A glutamate on a β-strand is the most distinctive residue of this site on NADH dehydrogenase [ubiquinone] 1 alpha subcomplex subunit 2, offering a partner both backbone hydrogen bonds and a negative charge.

Target sequence: MAAAAASRALGAALPLREVRIHLCQRSPGSQGVRDFIRQRYVELKKAHPGLPILIRECSEVQPRLWARYAFGQEKHVSLNNLSADEVTRALENVLSGKP

Starting 88-residue minibinder: SRIVVVRLVARGEYEVELDAALASEPAEIVIRFEGNVERLREINLYLDGEIVVEFIFDEPQAAPLERRVRMLLSRGSGRLRIEVIDDQ

Co-folded model of the target and the binder:
């Protein structure tokens, strides 16, 4: 209780519990996510080896990043029409623990 | 990097022991499904018991179906389990 209250009072980041990445296998709007997975995902996973990261590929979806934090906090960010660099940045932002 | 090709012919579970020398090294997993693509609904990849990729097939697919995923093999046994789900 006291440690959690002090954490919130100090603006401490919440622990990130899970990341989910949704994409379409062929749409242009998901090209950056496909490129990110091919080019950058392994290096990101090396940096966060204990973090569950789920890749879900299905048709007719706009790509989206979901981040679940402690205490039921959740954040999602559109990845539509982003480049692989921009997708990387979006992931790093949620990985920083700033909901 | 290493390429690992897994051939899937029907619904069910497939287990692939990955080379221990690949531990902590990137690998490209190539999934080839040679069964009935009209009935195929999901292919799910589990690495060391953790689900890491879901392929959802909610529209017609061309045969043979192939998917490629570059992933980091964990430092455990590197056990890859693949689940193939169809609509029966």
């Amino acid at each position: 209780m006291a440690a959690a209250a002090a954490s919130r009072a100090l603006g401490a980041a919440l622990p990130l519990r899970e990341v989910r990445i949704h994409l379409c296998q062929r749409s242009p709007g998901s090209q950056g996510v496909r490129d990110f997975i091919r080019q950058r995902y392994v290096e990101l996973k090396k940096a966060h080896p204990g973090l569950p990261i789920l890749i879900r590929e299905c048709s007719e979806v706009q790509p989206r990043l979901w981040a679940r934090y402690a205490f039921g906090q959740e954040k999602h960010v559109s990845l539509n029409n982003l480049s692989a660099d921009e997708v990387t940045r979006a992931l790093e932002n949620v990985l920083s623990g700033k909901p | 990097s290493r390429i690992v090709v897994v051939r899937l012919v029907a619904r069910g579970e497939y287990e692939v022991e990955l080379d221990a020398a690949l531990a902590s090294e990137p690998a490209e997993i190539v999934i080839r499904f040679e069964g009935n693509v009209e009935r195929l609904r999901e292919i799910n990849l589990y690495l060391d018991g953790e689900i890491v990729v879901e392929f959802i097939f909610d529209e017609p697919q061309a045969a043979p179906l192939e998917r490629r995923v570059r992933m980091l093999l964990s430092r455990g046994s590197g056990r890859l389990r693949i689940e193939v789900i169809d609509d029966q």

Every structure and every statement about binding here is computed, not measured.

That glutamate is target Glu57. Binder Val52, Glu54 and Ile56 pair with the backbone of target Ile55 and Glu57, while binder Pro26 and Leu72 rest against a target helix. Each variant mutates the incumbent, the best binder up to that point.

## Variant 1: position 67

Mutating arginine 67 to tyrosine makes predicted binding much weaker. Binder Arg67 forms a salt bridge with target Glu57, which a neutral ring cannot reproduce. That loss may explain why the variant cannot be placed reliably on the target.

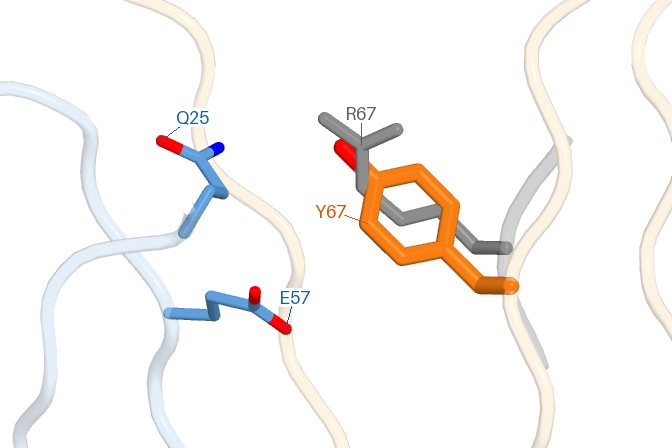
Arginine 67 (gray) to tyrosine (orange), with target Gln25 and Glu57 (blue). Each close-up shows one of several predicted models, with close polar atoms joined by dashes; the discussion ignores those that don't recur across predictions.

## Variant 2: position 54

With glutamate 54 to phenylalanine, predicted affinity decreases sharply. Binder Glu54, in the paired strand, lies against target Leu54 and Arg56 and forms a salt bridge with the latter. Phenylalanine exchanges that polar partnership for bulk, and no dependable complex emerges.

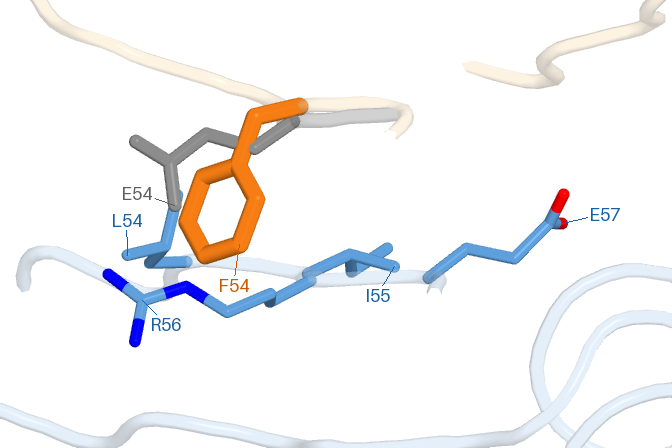
Glutamate 54 to phenylalanine, overlaid on the incumbent's pose beside target Leu54 through Glu57.

## Variant 3: position 67

Predicted binding is far weaker for arginine 67 to isoleucine. The short, apolar side chain cannot bridge to target Glu57, and the binder's placement becomes uncertain. Hydrophobicity appears to be no substitute for charge here.

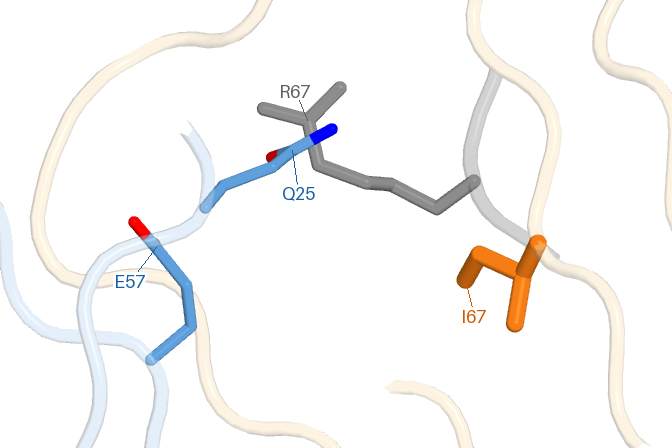
Arginine 67 to isoleucine, near target Gln25 and Glu57.

## Variant 4: positions 50, 67 and 70

Combining glutamate 50 to tyrosine, arginine 67 to alanine and arginine 70 to methionine greatly decreases predicted affinity. In the incumbent, Glu50 touches target Pro52 and Arg70 grazes the target helix. The variant has no reliable arrangement; losing the bridge to target Glu57 could suffice, though the mutations are not separated.

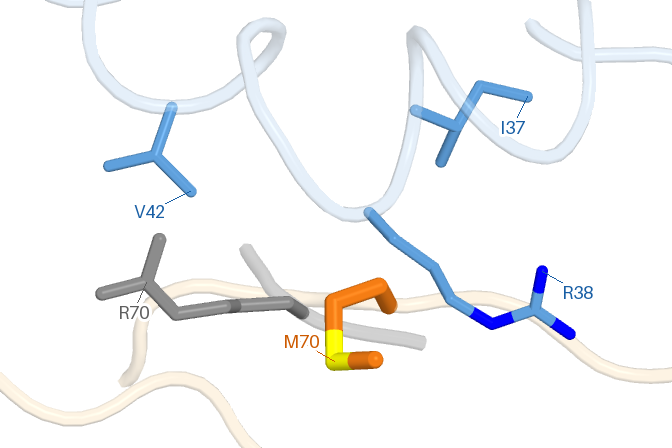
Arginine 70 to methionine, with target Ile37, Arg38 and Val42.

## Variant 5: position 58

Mutating aspartate 58 to proline makes predicted binding much stronger, and this variant becomes the incumbent. In a binder loop, Asp58 hydrogen-bonds to target Ser59, whereas proline settles against target Cys58. Binder Glu59 also loses its contact with target Ser59 and its salt bridge to target Arg26. New packing and a stiffer loop may outweigh those losses.

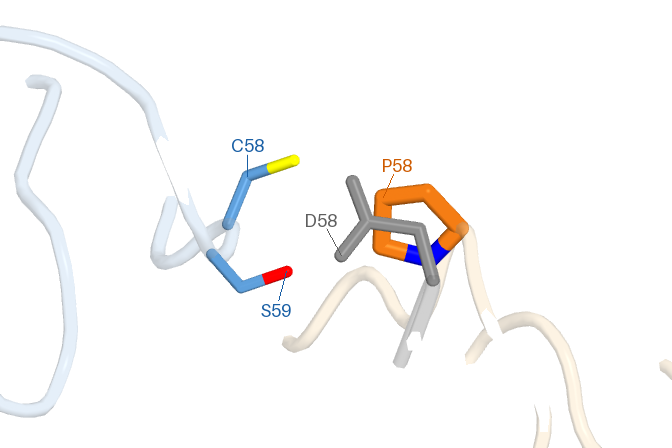
Aspartate 58 to proline, beside target Cys58 and Ser59.

## Variant 6: position 67

Changing arginine 67 to glutamate decreases predicted affinity steeply. The salt bridge gives way to a negative charge close to target Glu57, so repulsion probably compounds the lost attraction.

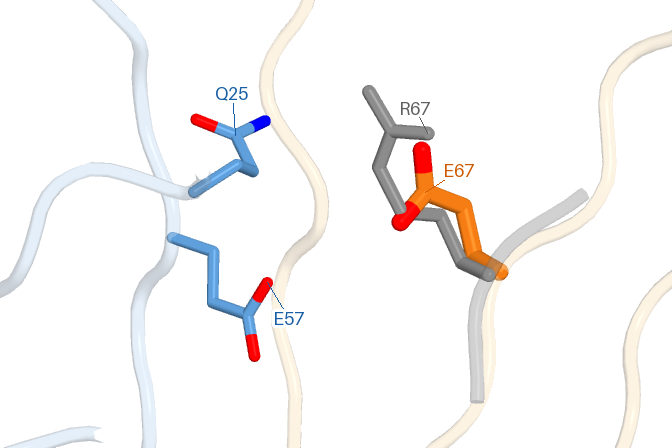
Arginine 67 to glutamate, with target Gln25 and Glu57.

## Variant 7: positions 10, 53 and 78

Together, alanine 10 to glycine, valine 53 to threonine and glycine 78 to asparagine increase predicted affinity, and all are carried forward. Binder positions 10 and 78 make no persistent target contact, and position 53 only skims target Leu54 and Ile55 with either side chain. Elsewhere, binder Glu50 gains a salt bridge to target Lys45, while binder Arg70 loses packing against target Val42. These contacts do not identify the responsible mutation.

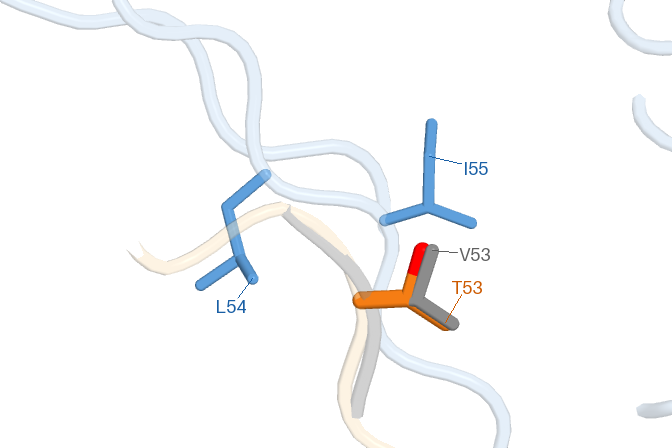
Valine 53 to threonine, alongside target Leu54 and Ile55.

## Variant 8: position 51

Predicted binding is much weaker after mutation of isoleucine 51 to histidine. Binder Ile51 makes an apolar contact with target Leu54 across the paired strands. The more polar histidine probably suits that leucine poorly, and the complex is no longer modelled with confidence.

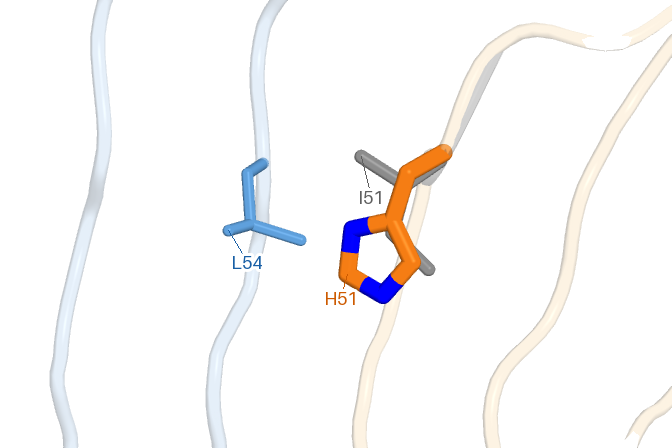
Isoleucine 51 to histidine, overlaid on the incumbent's pose near target Leu54.

## Variant 9: position 56

Mutating isoleucine 56 to glutamate brings a large decrease in predicted affinity. Binder Ile56 nestles against target Arg56 and Cys58 while pairing with the Glu57 backbone. The variant finds no convincing placement, suggesting that this spot favors apolar packing despite the nearby arginine.

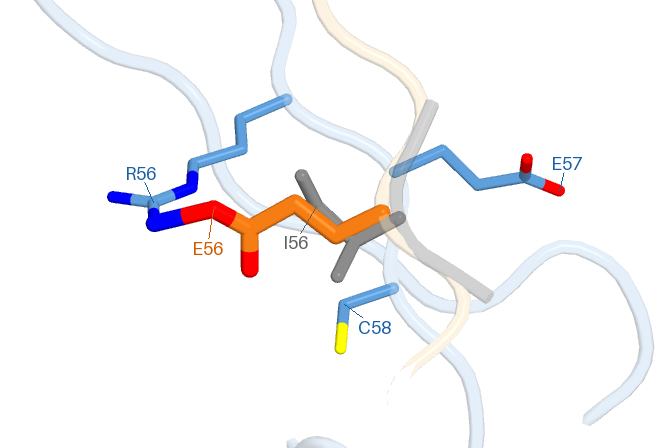
Isoleucine 56 to glutamate, with target Arg56, Glu57 and Cys58.

## Variant 10: position 70

With arginine 70 to proline, predicted binding is stronger, giving a new incumbent. Binder Arg70 leans on target Arg38, whereas proline meets Ile37 and Tyr41 of the target helix. Proline often disrupts strands, but here it plausibly supplies a compact hydrophobic surface and removes an encounter between positive charges.

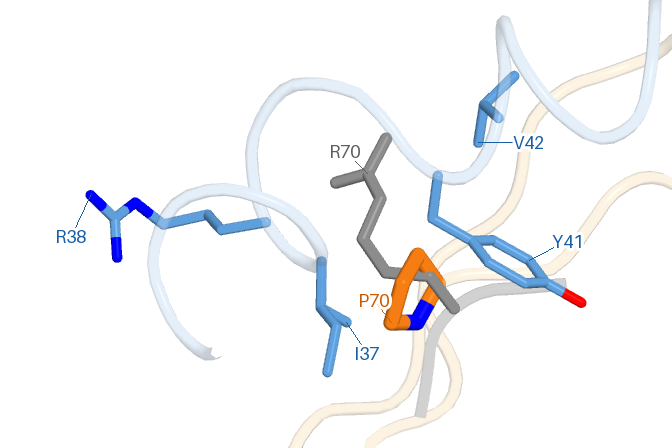
Arginine 70 to proline, near target Ile37, Arg38, Tyr41 and Val42.

## Variant 11: positions 50, 51 and 72

The combination of glutamate 50 to leucine, isoleucine 51 to phenylalanine and leucine 72 to aspartate makes predicted binding far weaker. The original residues contact target Pro52, Leu54, and the Lys45 and Lys46 pair, respectively; the variant's contacts cannot be trusted. Phenylalanine may crowd the strand, or aspartate may lack the apolar surface to lie along the lysines.

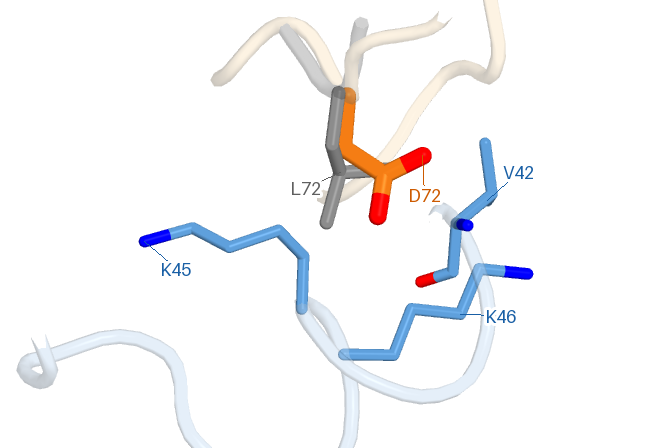
Leucine 72 to aspartate, overlaid on the incumbent's pose with target Val42, Lys45 and Lys46.

## Variant 12: positions 55, 58 and 67

With phenylalanine 55 to tyrosine, proline 58 to glutamine and arginine 67 to alanine, predicted affinity decreases greatly. Binder Tyr55 and Gln58 preserve contact with target Glu57 and Cys58, respectively, but Ala67 no longer reaches Glu57. The missing salt bridge is a likely cause, perhaps with a looser loop, and a restored bridge from binder Glu59 to target Arg26 does not compensate.

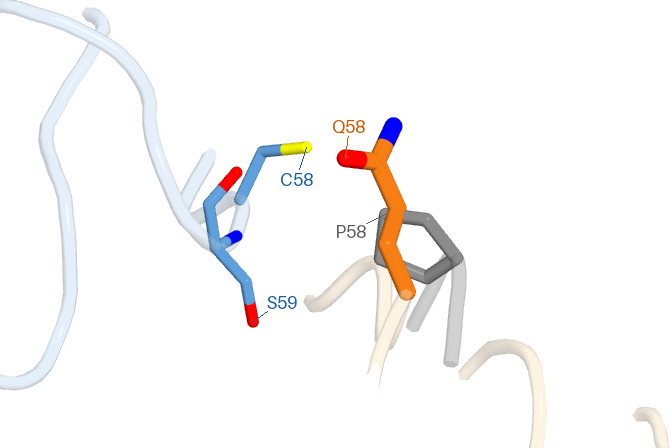
Proline 58 to glutamine, beside target Cys58 and Ser59.

## Variant 13: position 50

Alone, glutamate 50 to leucine leaves predicted affinity essentially unchanged, so the incumbent stays. Either side chain rests on target Pro52, suggesting that charge is dispensable here and that variant 11 suffers from its other mutations.

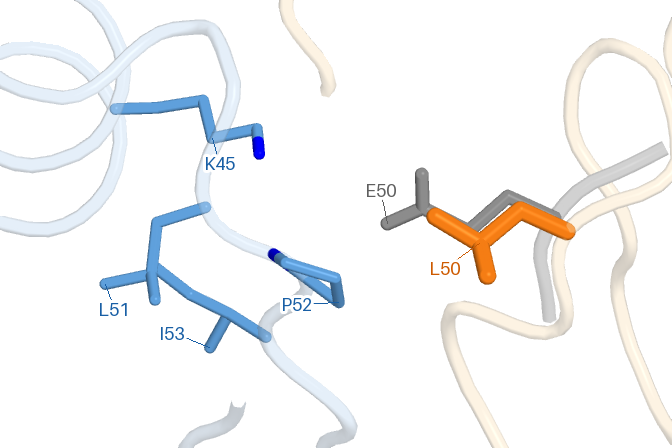
Glutamate 50 to leucine, with target Lys45, Leu51, Pro52 and Ile53.

## Variant 14: positions 50, 54 and 71

Mutating glutamate 50 to glutamine, glutamate 54 to glutamine and methionine 71 to isoleucine yields similar predicted binding, and none is retained. Binder Gln50 still touches target Pro52, and position 71 remains peripheral. Binder Gln54 keeps the backbone pairing and replaces the salt bridge to target Arg56 with a hydrogen bond, which may be an adequate substitute.

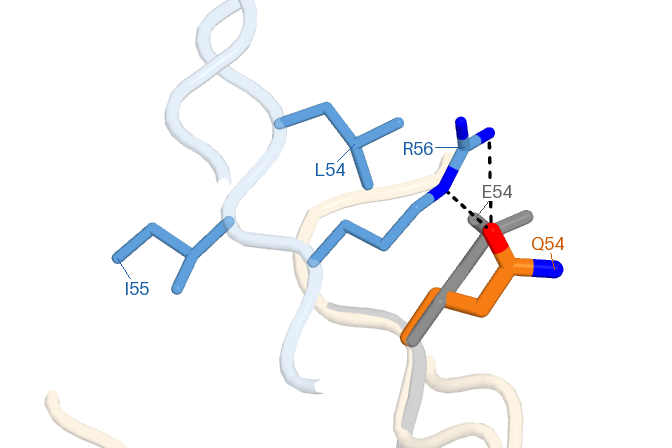
Glutamate 54 to glutamine, near target Leu54, Ile55 and Arg56.

## Variant 15: positions 24, 54 and 56

Serine 24 to glutamine, glutamate 54 to isoleucine and isoleucine 56 to asparagine jointly make predicted binding much weaker. The incumbent's Ser24 touches target Lys46 from a loop, while its Glu54 and Ile56 engage target Arg56. No credible complex results, possibly because position 54 loses polarity just as position 56 gains it.

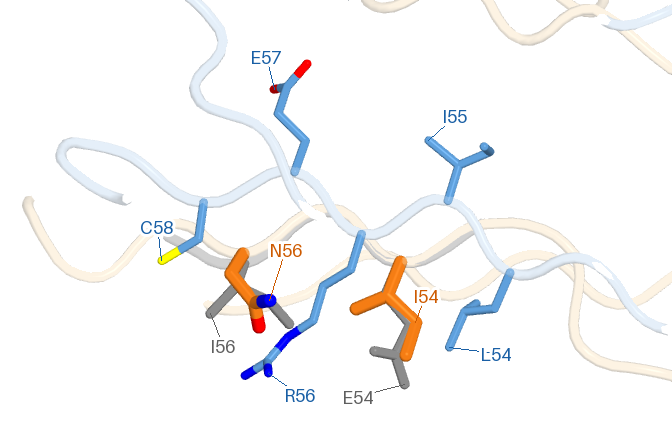
Glutamate 54 to isoleucine and isoleucine 56 to asparagine, overlaid on the incumbent's pose beside target Leu54 through Cys58.

## Variant 16: position 56

For isoleucine 56 to glutamine, predicted affinity decreases sharply. Glutamine preserves the packing against target Arg56 and Cys58 and the backbone bond to Glu57, so the contacts alone do not explain this. Isoleucine's hydrophobicity and preference for strands may matter.

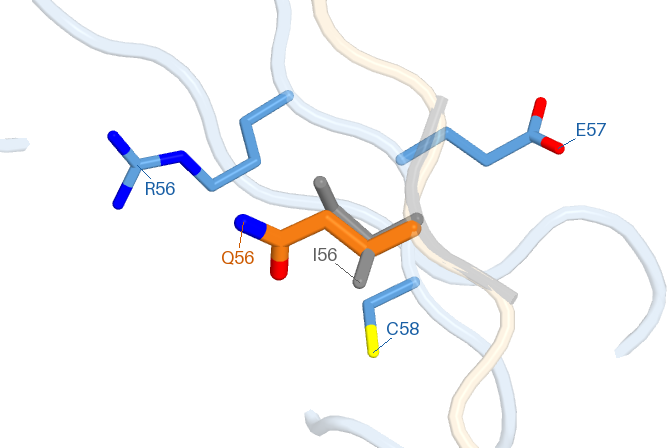
Isoleucine 56 to glutamine, with target Arg56, Glu57 and Cys58.

## Variant 17: positions 26, 54 and 55

After proline 26 to arginine, glutamate 54 to valine and phenylalanine 55 to tyrosine, predicted binding is far weaker. In the incumbent, Pro26 meets target Val42 and Phe55 meets target Glu57; the variant's position is unresolved. A charge beside that apolar valine and the loss of a polar partner for target Arg56 could both contribute.

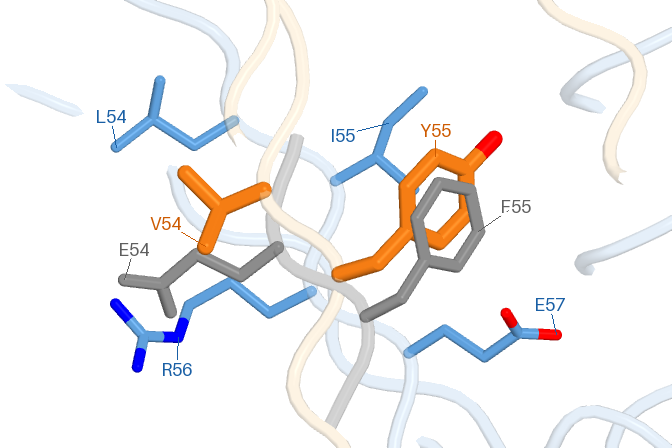
Glutamate 54 to valine and phenylalanine 55 to tyrosine, alongside target Leu54 through Glu57.

## Variant 18: positions 51, 52 and 53

Combining isoleucine 51 to methionine, valine 52 to tyrosine and threonine 53 to tyrosine leaves predicted affinity about level, and the incumbent stands. Binder Met51 keeps contact with target Leu54, Tyr52 reaches target Tyr41, and Tyr53 lies against target Ile55 and Glu57, hydrogen-bonding to the latter. The added contacts bring no evident gain, perhaps because ordering large side chains has a cost.

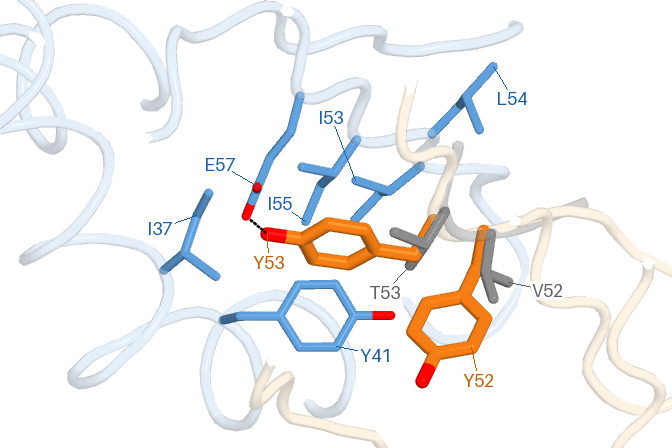
Valine 52 to tyrosine and threonine 53 to tyrosine, with target residues including Tyr41, Ile55 and Glu57.

## What the predictions favor

The best design overall is variant 10, with much stronger predicted binding than the start. It carries alanine 10 to glycine, valine 53 to threonine, aspartate 58 to proline, arginine 70 to proline and glycine 78 to asparagine.

Final sequence: SRIVVVRLVGRGEYEVELDAALASEPAEIVIRFEGNVERLREINLYLDGEIVTEFIFPEPQAAPLERRVPMLLSRGSNRLRIEVIDDQ

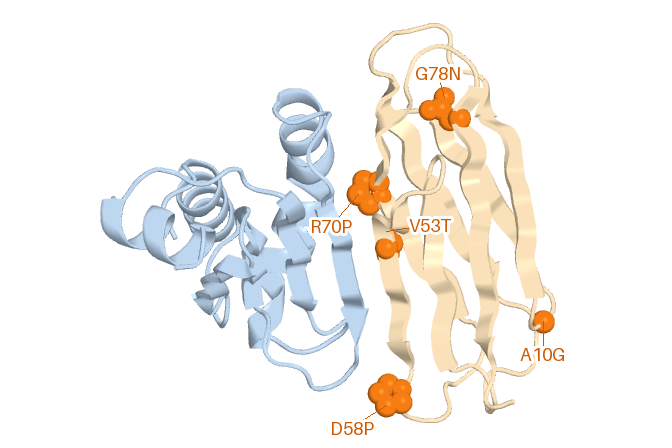
The final complex, with the target pale blue, the binder pale orange and side chains that differ from the start as orange spheres.

The predictions favor a binder strand paired with target Ile55 and Glu57, supported by an arginine at binder position 67 that bridges to Glu57. Along that binder strand, they favor an apolar side chain at 51 against target Leu54, glutamate or possibly glutamine at 54 for target Arg56, and isoleucine at 56. Proline suits binder position 58, against target Cys58, and position 70, against target Ile37 and Tyr41. Binder Pro26 and Leu72 also cover the helix, although neither is tested alone, while position 50 tolerates change.

The changes to avoid in the binder, by these predictions, are removing or reversing the charge at 67, placing polar residues at 51 or 56, and making 54 hydrophobic.